# Tuning a minibinder against a Streptomyces ester cyclase

The target is a Streptomyces ester cyclase, or possibly one domain of it: MDNKTLARRLLEETADHDRGPVYARHCTPDYVEHDPNMAQESVGLAEAARVYRELMEAFGLTHRAQSMVAEGDLVCARFVLRGRHTGAYQGNPPSGASFEATGHVTLRFDDGKIAESWFNWGLAGALRQLGSPPDTVL

The starting binder is: SNYDVLSELWDMGMEYKENRDTTGKTFDEVVEEMQEKLEAYEEEYDVDEDDSEELQEDLEFIVAVFRVALA

Predicted starting complex, target first:
Amino acid sequence: MDNKTLARRLLEETADHDRGPVYARHCTPDYVEHDPNMAQESVGLAEAARVYRELMEAFGLTHRAQSMVAEGDLVCARFVLRGRHTGAYQGNPPSGASFEATGHVTLRFDDGKIAESWFNWGLAGALRQLGSPPDTVL
Amino acid sequence: SNYDVLSELWDMGMEYKENRDTTGKTFDEVVEEMQEKLEAYEEEYDVDEDDSEELQEDLEFIVAVFRVALA
Repeated sequence: MDNKTLARRLLEETADHDRGPVYARHCTPDYVEHDPNMAQESVGLAEAARVYRELMEAFGLTHRAQSMVAEGDLVCARFVLRGRHTGAYQGNPPSGASFEATGHVTLRFDDGKIAESWFNWGLAGALRQLGSPPDTVL
Repeated sequence: SNYDVLSELWDMGMEYKENRDTTGKTFDEVVEEMQEKLEAYEEEYDVDEDDSEELQEDLEFIVAVFRVALA
């Protein structure tokens, strides 16, 4: 299976609940994730998976790959993610609001596993949409 | 479900990592507890041999992740 197909599966596999650790097995144990939305410059797999699990529990995220390019061990994908605030998040009860965000990720593969990721996605816009129900900030 | 037990095992790793300075346990002791929890789950839900082998591989992966994180 080529890296582009693997990347699409990873992005588009849907979890209804706390399934982050299972998806993390598609990564190397020494995986490094870069995401400007996080406080740290980069995080390892344990922290990345915990953050993903919290987001999935609260928002039921779905991802769809829009376009992808691959060269060597790298896959770059443009994606859209959608969520709905149906679970408690960081002490806040669910609002029921929906949101959509766009983003890009570059994945570096090592022998069919993801070793490193660079995310850039519109978290601020998503939070704005959640902060103004039913009046999203759009 | 099998995803639920794996999430609990992952949580045990995170709990150790977050409380490393105050826990009285070593990480090897936590791994033993993870193994016991997986075995109890498999007995309770009558997990078949193929699924049991896959879950064991998943536990070993989780352990490898946390050994890296703790290094």

Every structure and outcome here comes from computer prediction, not from measurement.

## Round 1: Position 3

What is the likely effect of glutamine in place of the binder's Tyr3? A large loss in predicted binding. In the first helix, Tyr3 rests against the target's Arg19 and Val22, whereas the glutamine variant has no reliable bound pose. A polar amide is probably a poor substitute for the ring's nonpolar surface. The starting design remains the current lead.

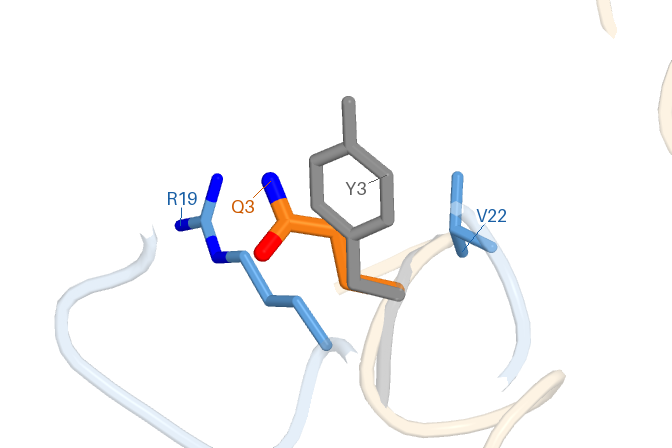
Glutamine in place of Tyr3, overlaid on the earlier pose near Arg19 and Val22, with the old side chain gray, the new one orange and target residues blue. Throughout, dashed lines are the polar contacts of just the one model drawn; the text goes by what most predictions agree on, which may be fewer bonds.

## Round 2: Position 66

How does glutamate in place of the binder's Phe66 stack up against the current lead? Far behind it in predicted binding. Phe66, in the third helix, touches the target's Ala46, and with glutamate the complex becomes uncertain. Alanine's methyl group offers a charge no partner, which may explain the loss. Phe66 stays.

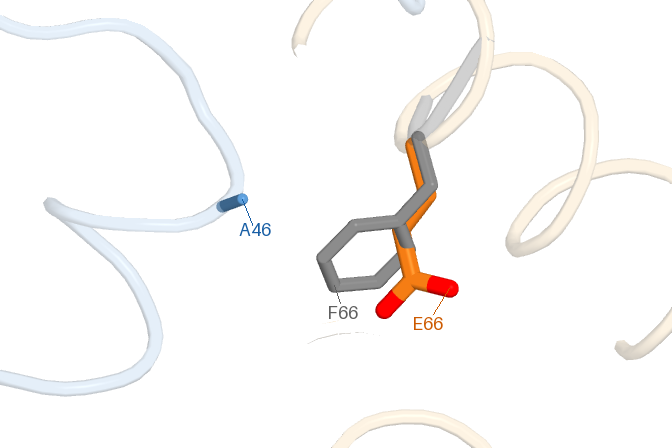
Glutamate in place of Phe66, overlaid on the earlier pose beside the target's Ala46.

## Round 3: Position 68

Does alanine in place of the binder's Val68 enhance predicted affinity? No, it diminishes it. Val68, near the end of the third helix, meets the target's loop residues Pro29 and Asp30. The alanine variant cannot be placed with confidence, perhaps because a lone methyl group falls short of that loop. Valine is retained.

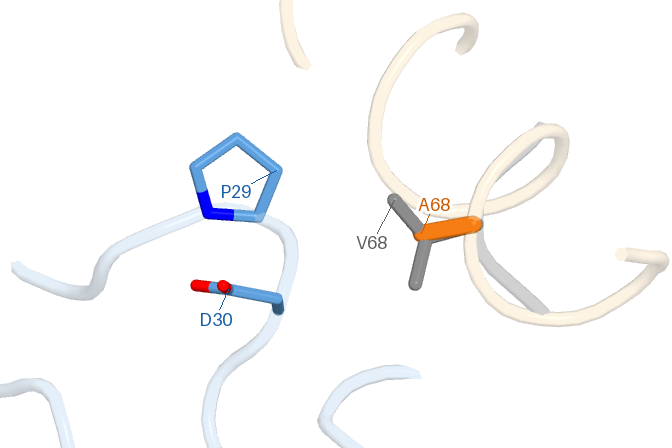
Alanine in place of Val68, with the target's Pro29 and Asp30.

## Round 4: Positions 10, 61 and 68

Would the binder do better or worse with arginine in place of Trp10, tyrosine in place of Phe61 and alanine in place of Val68? Far worse, the prediction says. Trp10 covers the target's Pro21, Leu45, Ala46 and Ala49, while Phe61 lies against its Ala24, Arg25, Pro29 and Leu45. No dependable pose survives. Arginine seems ill suited to so nonpolar a patch, but alanine at 68 already hurts alone, so the blame cannot be apportioned. None is kept.

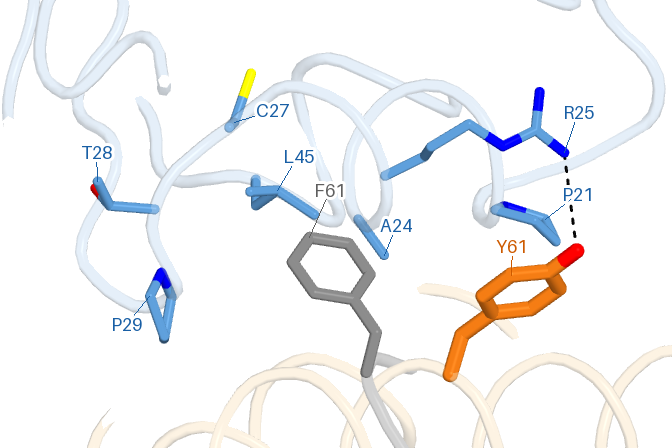
Tyrosine in place of Phe61, with target residues including Ala24, Arg25, Pro29 and Leu45.

## Round 5: Positions 10, 14 and 65

Suppose the binder had methionine in place of Trp10, glutamate in place of Met14 and phenylalanine in place of Val65. What would happen? Its predicted binding would weaken sharply. Met14 touches the target's Ala46 and Arg50, and Val65 its Pro29, Leu45 and Ala46. The variant's position is unresolved. Losing tryptophan's broad ring, adding a charge or crowding valine's space could each contribute. The current lead stands.

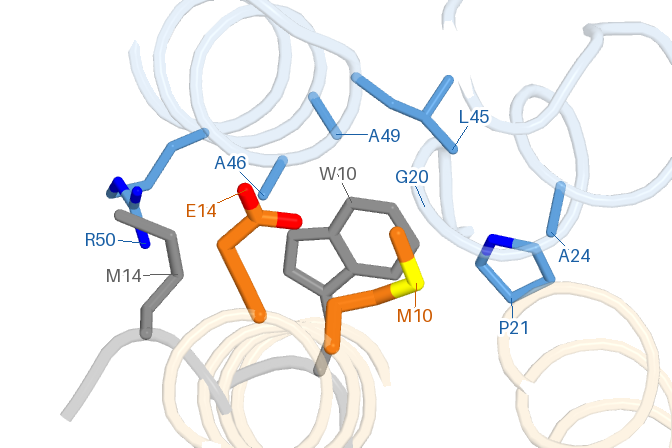
Methionine in place of Trp10 and glutamate in place of Met14, with target residues including Pro21, Leu45, Ala46, Ala49 and Arg50.

## Round 6: Positions 3, 6 and 58

What should we expect from glutamine in place of the binder's Tyr3, tyrosine in place of Leu6 and glutamine in place of Asp58? A steep drop in predicted binding. Leu6 touches the target's Val22, and Asp58 forms a salt bridge, a pairing of opposite charges, with its Arg25. The variant yields no trustworthy complex. Since glutamine at 3 is very damaging alone, we learn little about the other replacements. All are dropped.

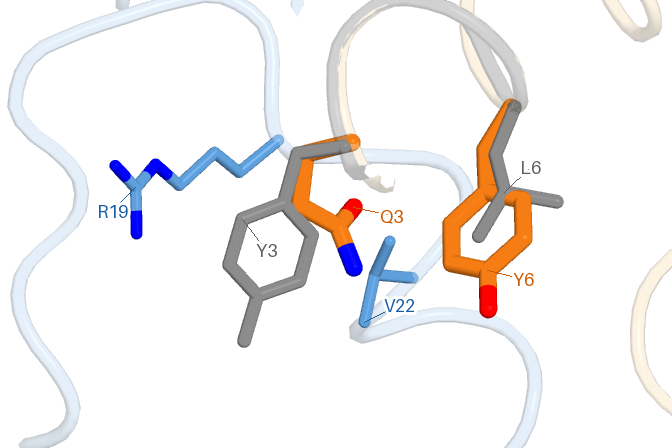
Glutamine in place of Tyr3 and tyrosine in place of Leu6, overlaid on the earlier pose near the target's Arg19 and Val22.

## Round 7: Position 54

How does glutamine in place of the binder's Glu54 compare with the current lead? It comes out ahead in predicted binding. Glu54, in the third helix, forms a salt bridge with the target's Arg25. Glutamine makes no lasting contact here, and the binder's Trp10 loses touch with the target's Leu45, so the contacts do not explain the gain. Possibly Asp58 is partner enough for Arg25. This variant becomes the current lead.

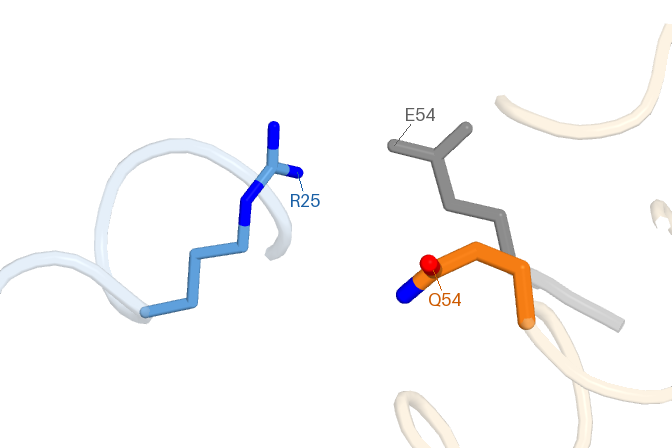
Glutamine in place of Glu54, with the target's Arg25.

## Round 8: Position 66

Does arginine in place of the binder's Phe66 raise predicted affinity? No, it lowers it greatly. Phenylalanine's contact with the target's Ala46 gives way to an uncertain pose. Both charges have now fared badly here, suggesting a need for nonpolar bulk, whether for the interface or for the binder's own fold. Phe66 stays.

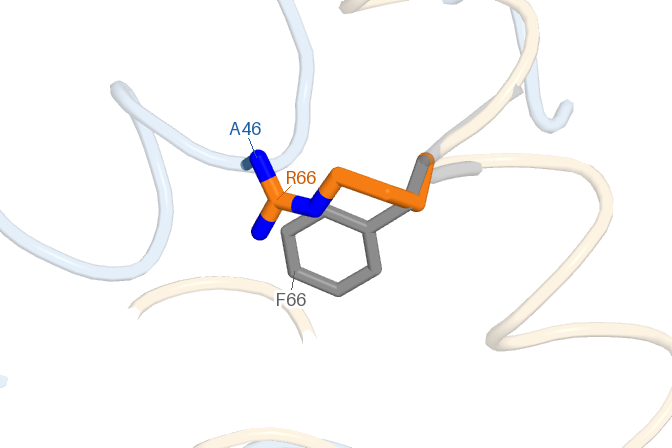
Arginine in place of Phe66, overlaid on the earlier pose beside the target's Ala46.

## Round 9: Positions 3, 23 and 46

Is binding predicted to be better or worse with methionine in place of the binder's Tyr3, serine in place of Thr23 and asparagine in place of Asp46? Far better. Met3 settles on the target's Pro21, where tyrosine met Arg19 and Val22. Binder positions 23 and 46 lie in loops and make no persistent target contact before or after.

The interface also shifts. The binder's Trp10 regains the target's Leu45, and its Lys17 reaches Ala46. Its Val65 trades the target's Pro29 and Ala46 for Ala24, and its Phe61 leaves Pro29. Methionine, flexible and nonpolar, plausibly suits this surface better than glutamine, but no replacement can be credited individually. All three enter the current lead.

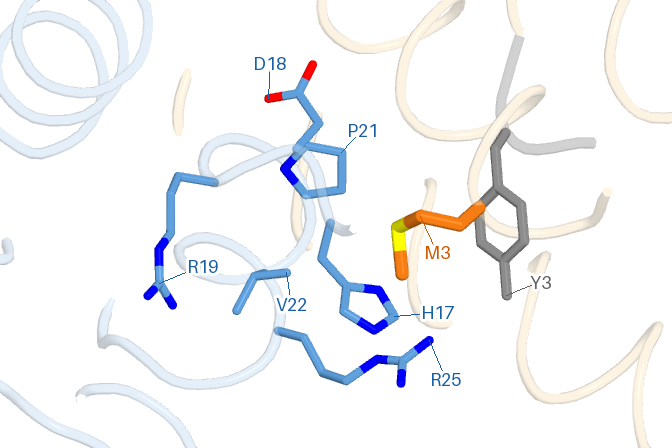
Methionine in place of Tyr3, with target residues including Arg19, Pro21 and Val22.

## Round 10: Position 11

Suppose tyrosine stood in place of the binder's Asp11. What would happen to binding? It is predicted to weaken greatly. Asp11, in the first helix, forms a salt bridge with the target's Arg53, despite sitting near the like-charged Asp18. Tyrosine lies against Arg53 and hydrogen-bonds to it, but the binder's Ser7 loses its hydrogen bond to Asp18. The new contacts apparently cannot make up for those lost. Asp11 is retained.

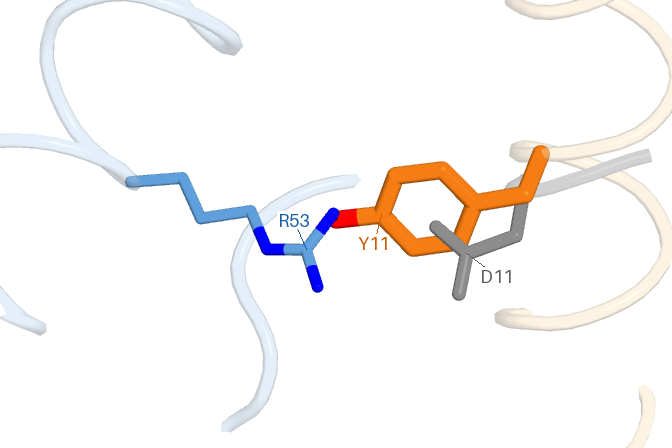
Tyrosine in place of Asp11, with the target's Arg53.

## Round 11: Positions 18, 64 and 65

What is the likely effect of methionine in place of the binder's Glu18, leucine in place of Ala64 and serine in place of Val65? A heavy loss in predicted binding. Glu18 only grazes the target's Arg50, Ala64 sits against its Pro29, and Val65 against its Ala24 and Leu45. The variant has no convincing pose. Leucine may crowd the proline, or serine may be too small and polar, though neither is tested alone. None is kept.

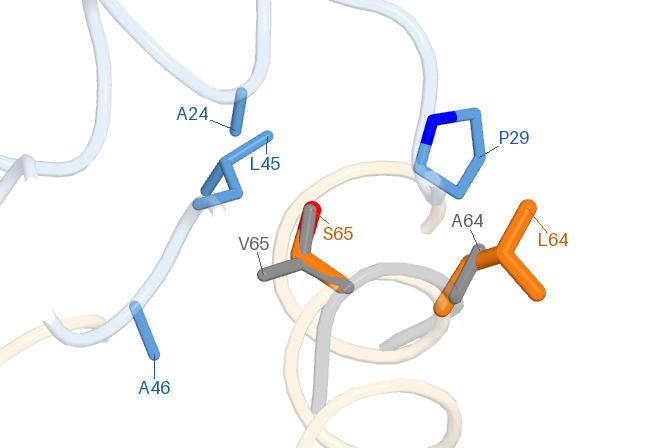
Serine in place of Val65 and leucine in place of Ala64, with the target's Ala24, Pro29, Leu45 and Ala46.

## Round 12: Position 61

Where does alanine in place of the binder's Phe61 stand against the current lead? Ahead of it in predicted binding. Phe61 now touches the target's Ala24 and Arg25, while alanine keeps only Ala24. The ring seems dispensable, and a small side chain that favors helices may let the third helix sit more comfortably. Ala61 joins the current lead.

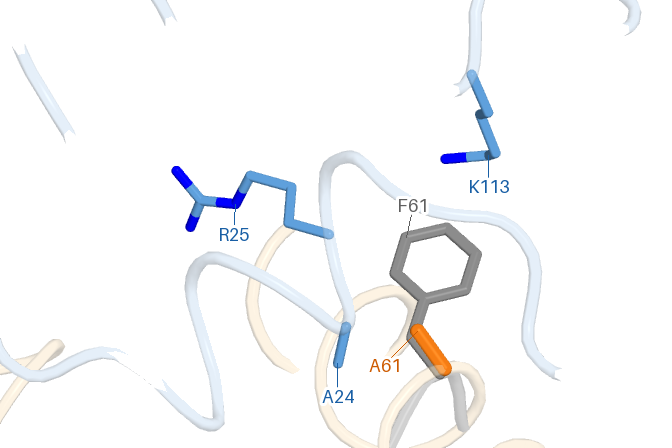
Alanine in place of Phe61, with the target's Ala24, Arg25 and Lys113.

## Round 13: Position 7

Does valine in place of the binder's Ser7 enhance predicted affinity? No, it is comparable. Serine hydrogen-bonds to the target's Asp18, whereas valine nestles against Asp18 and Pro21. The binder's Met3 recovers a contact with Pro21 that had lapsed, while its Gln54 loses one it had picked up with the target's Arg25. These exchanges appear to balance, and Ser7 stays.

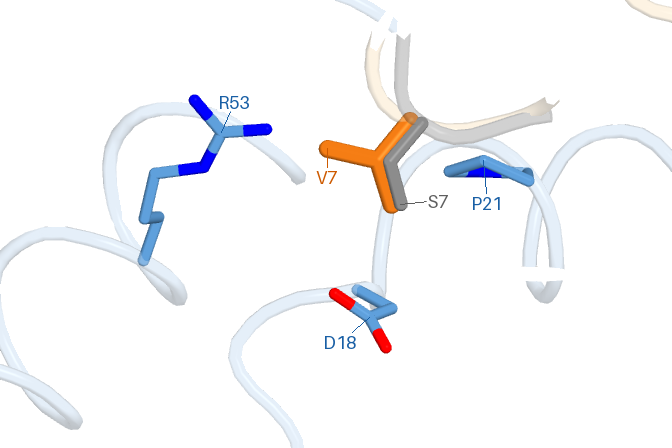
Valine in place of Ser7, with the target's Asp18, Pro21 and Arg53.

## Round 14: Positions 6, 11 and 58

Would isoleucine in place of the binder's Leu6, proline in place of Asp11 and leucine in place of Asp58 bind better or worse? Much worse, by prediction. Leu6 now touches the target's Pro21, and the aspartates pair with its Arg53 and Arg25, respectively. The bound arrangement becomes unreliable. Neither new residue can form those salt bridges, and proline tends to break helices, so several causes are plausible. All are discarded.

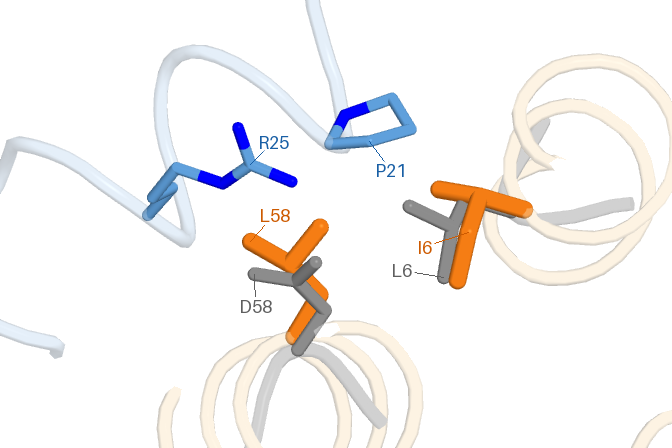
Leucine in place of Asp58 and isoleucine in place of Leu6, overlaid on the earlier pose near the target's Arg25 and Pro21.

## Round 15: Position 54

Suppose methionine stood in place of the binder's Gln54. What would follow? Little change in predicted binding. Glutamine leans on the target's Arg25, while methionine holds no consistent contact, suggesting that this touch contributes little. Gln54 stays.

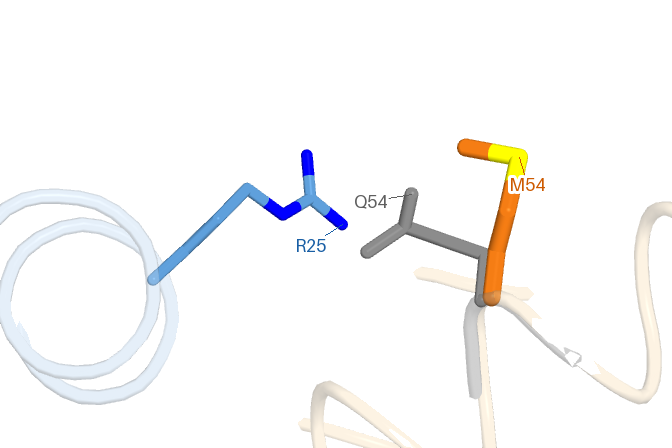
Methionine in place of Gln54, with the target's Arg25.

## Round 16: Position 68

What is the likely effect of isoleucine in place of the binder's Val68? No real change in predicted binding. Both touch the target's Pro29 and Asp30, though the binder's Lys17 loses contact with the target's Ala46. Given alanine's result, valine seems large enough, and it stays.

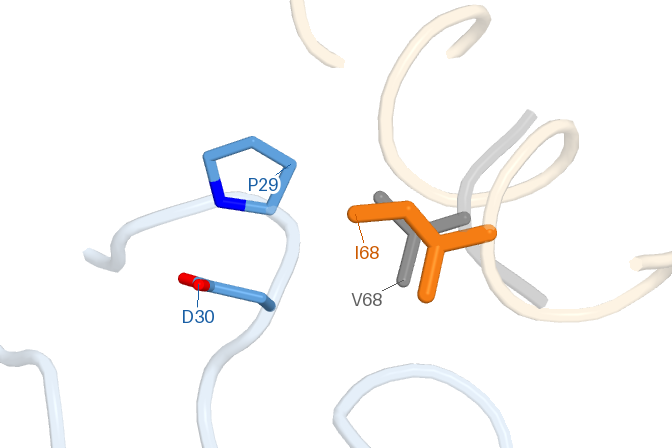
Isoleucine in place of Val68, with the target's Pro29 and Asp30.

## What the predictions favor

The best design comes from round 12. It carries Met3, Ser23, Asn46, Gln54 and Ala61, and is predicted to bind far better than the starting design, with a confidently modelled interface.

Its sequence is: SNMDVLSELWDMGMEYKENRDTSGKTFDEVVEEMQEKLEAYEEEYNVDEDDSEQLQEDLEAIVAVFRVALA

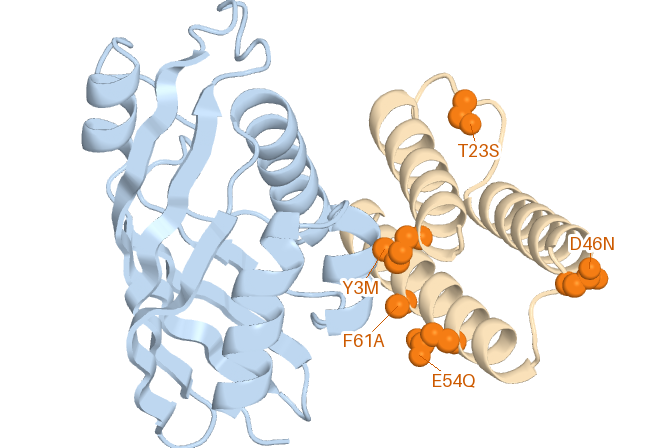
The final complex, with the target pale blue, the binder pale orange and side chains that differ from the start shown as orange spheres.

The predictions favor a nonpolar center. The binder's Trp10 spans the target's Gly20, Pro21, Leu45, Ala46 and Ala49, supported by Leu6 on Pro21, Met14 on Arg50 and Lys17 on Ala46. From the third helix, Ala61 and Val65 meet the target's Ala24, Val65 also reaches Leu45, and Ala64 meets Pro29. Alanine is preferred to phenylalanine at 61, while 68 suits valine or isoleucine against the target's Pro29 and Asp30. Binder positions 6, 10, 14, 58, 64 and 65 change only in combinations, so their individual needs are less certain.

Around this center, the favored design pairs Asp11 with the target's Arg53 and Asp58 with its Arg25. Binder position 54 does better with a neutral side chain than with glutamate, and position 7 accepts serine or valine. The predictions argue against glutamine at 3, tyrosine at 11, either charge at 66 and alanine at 68.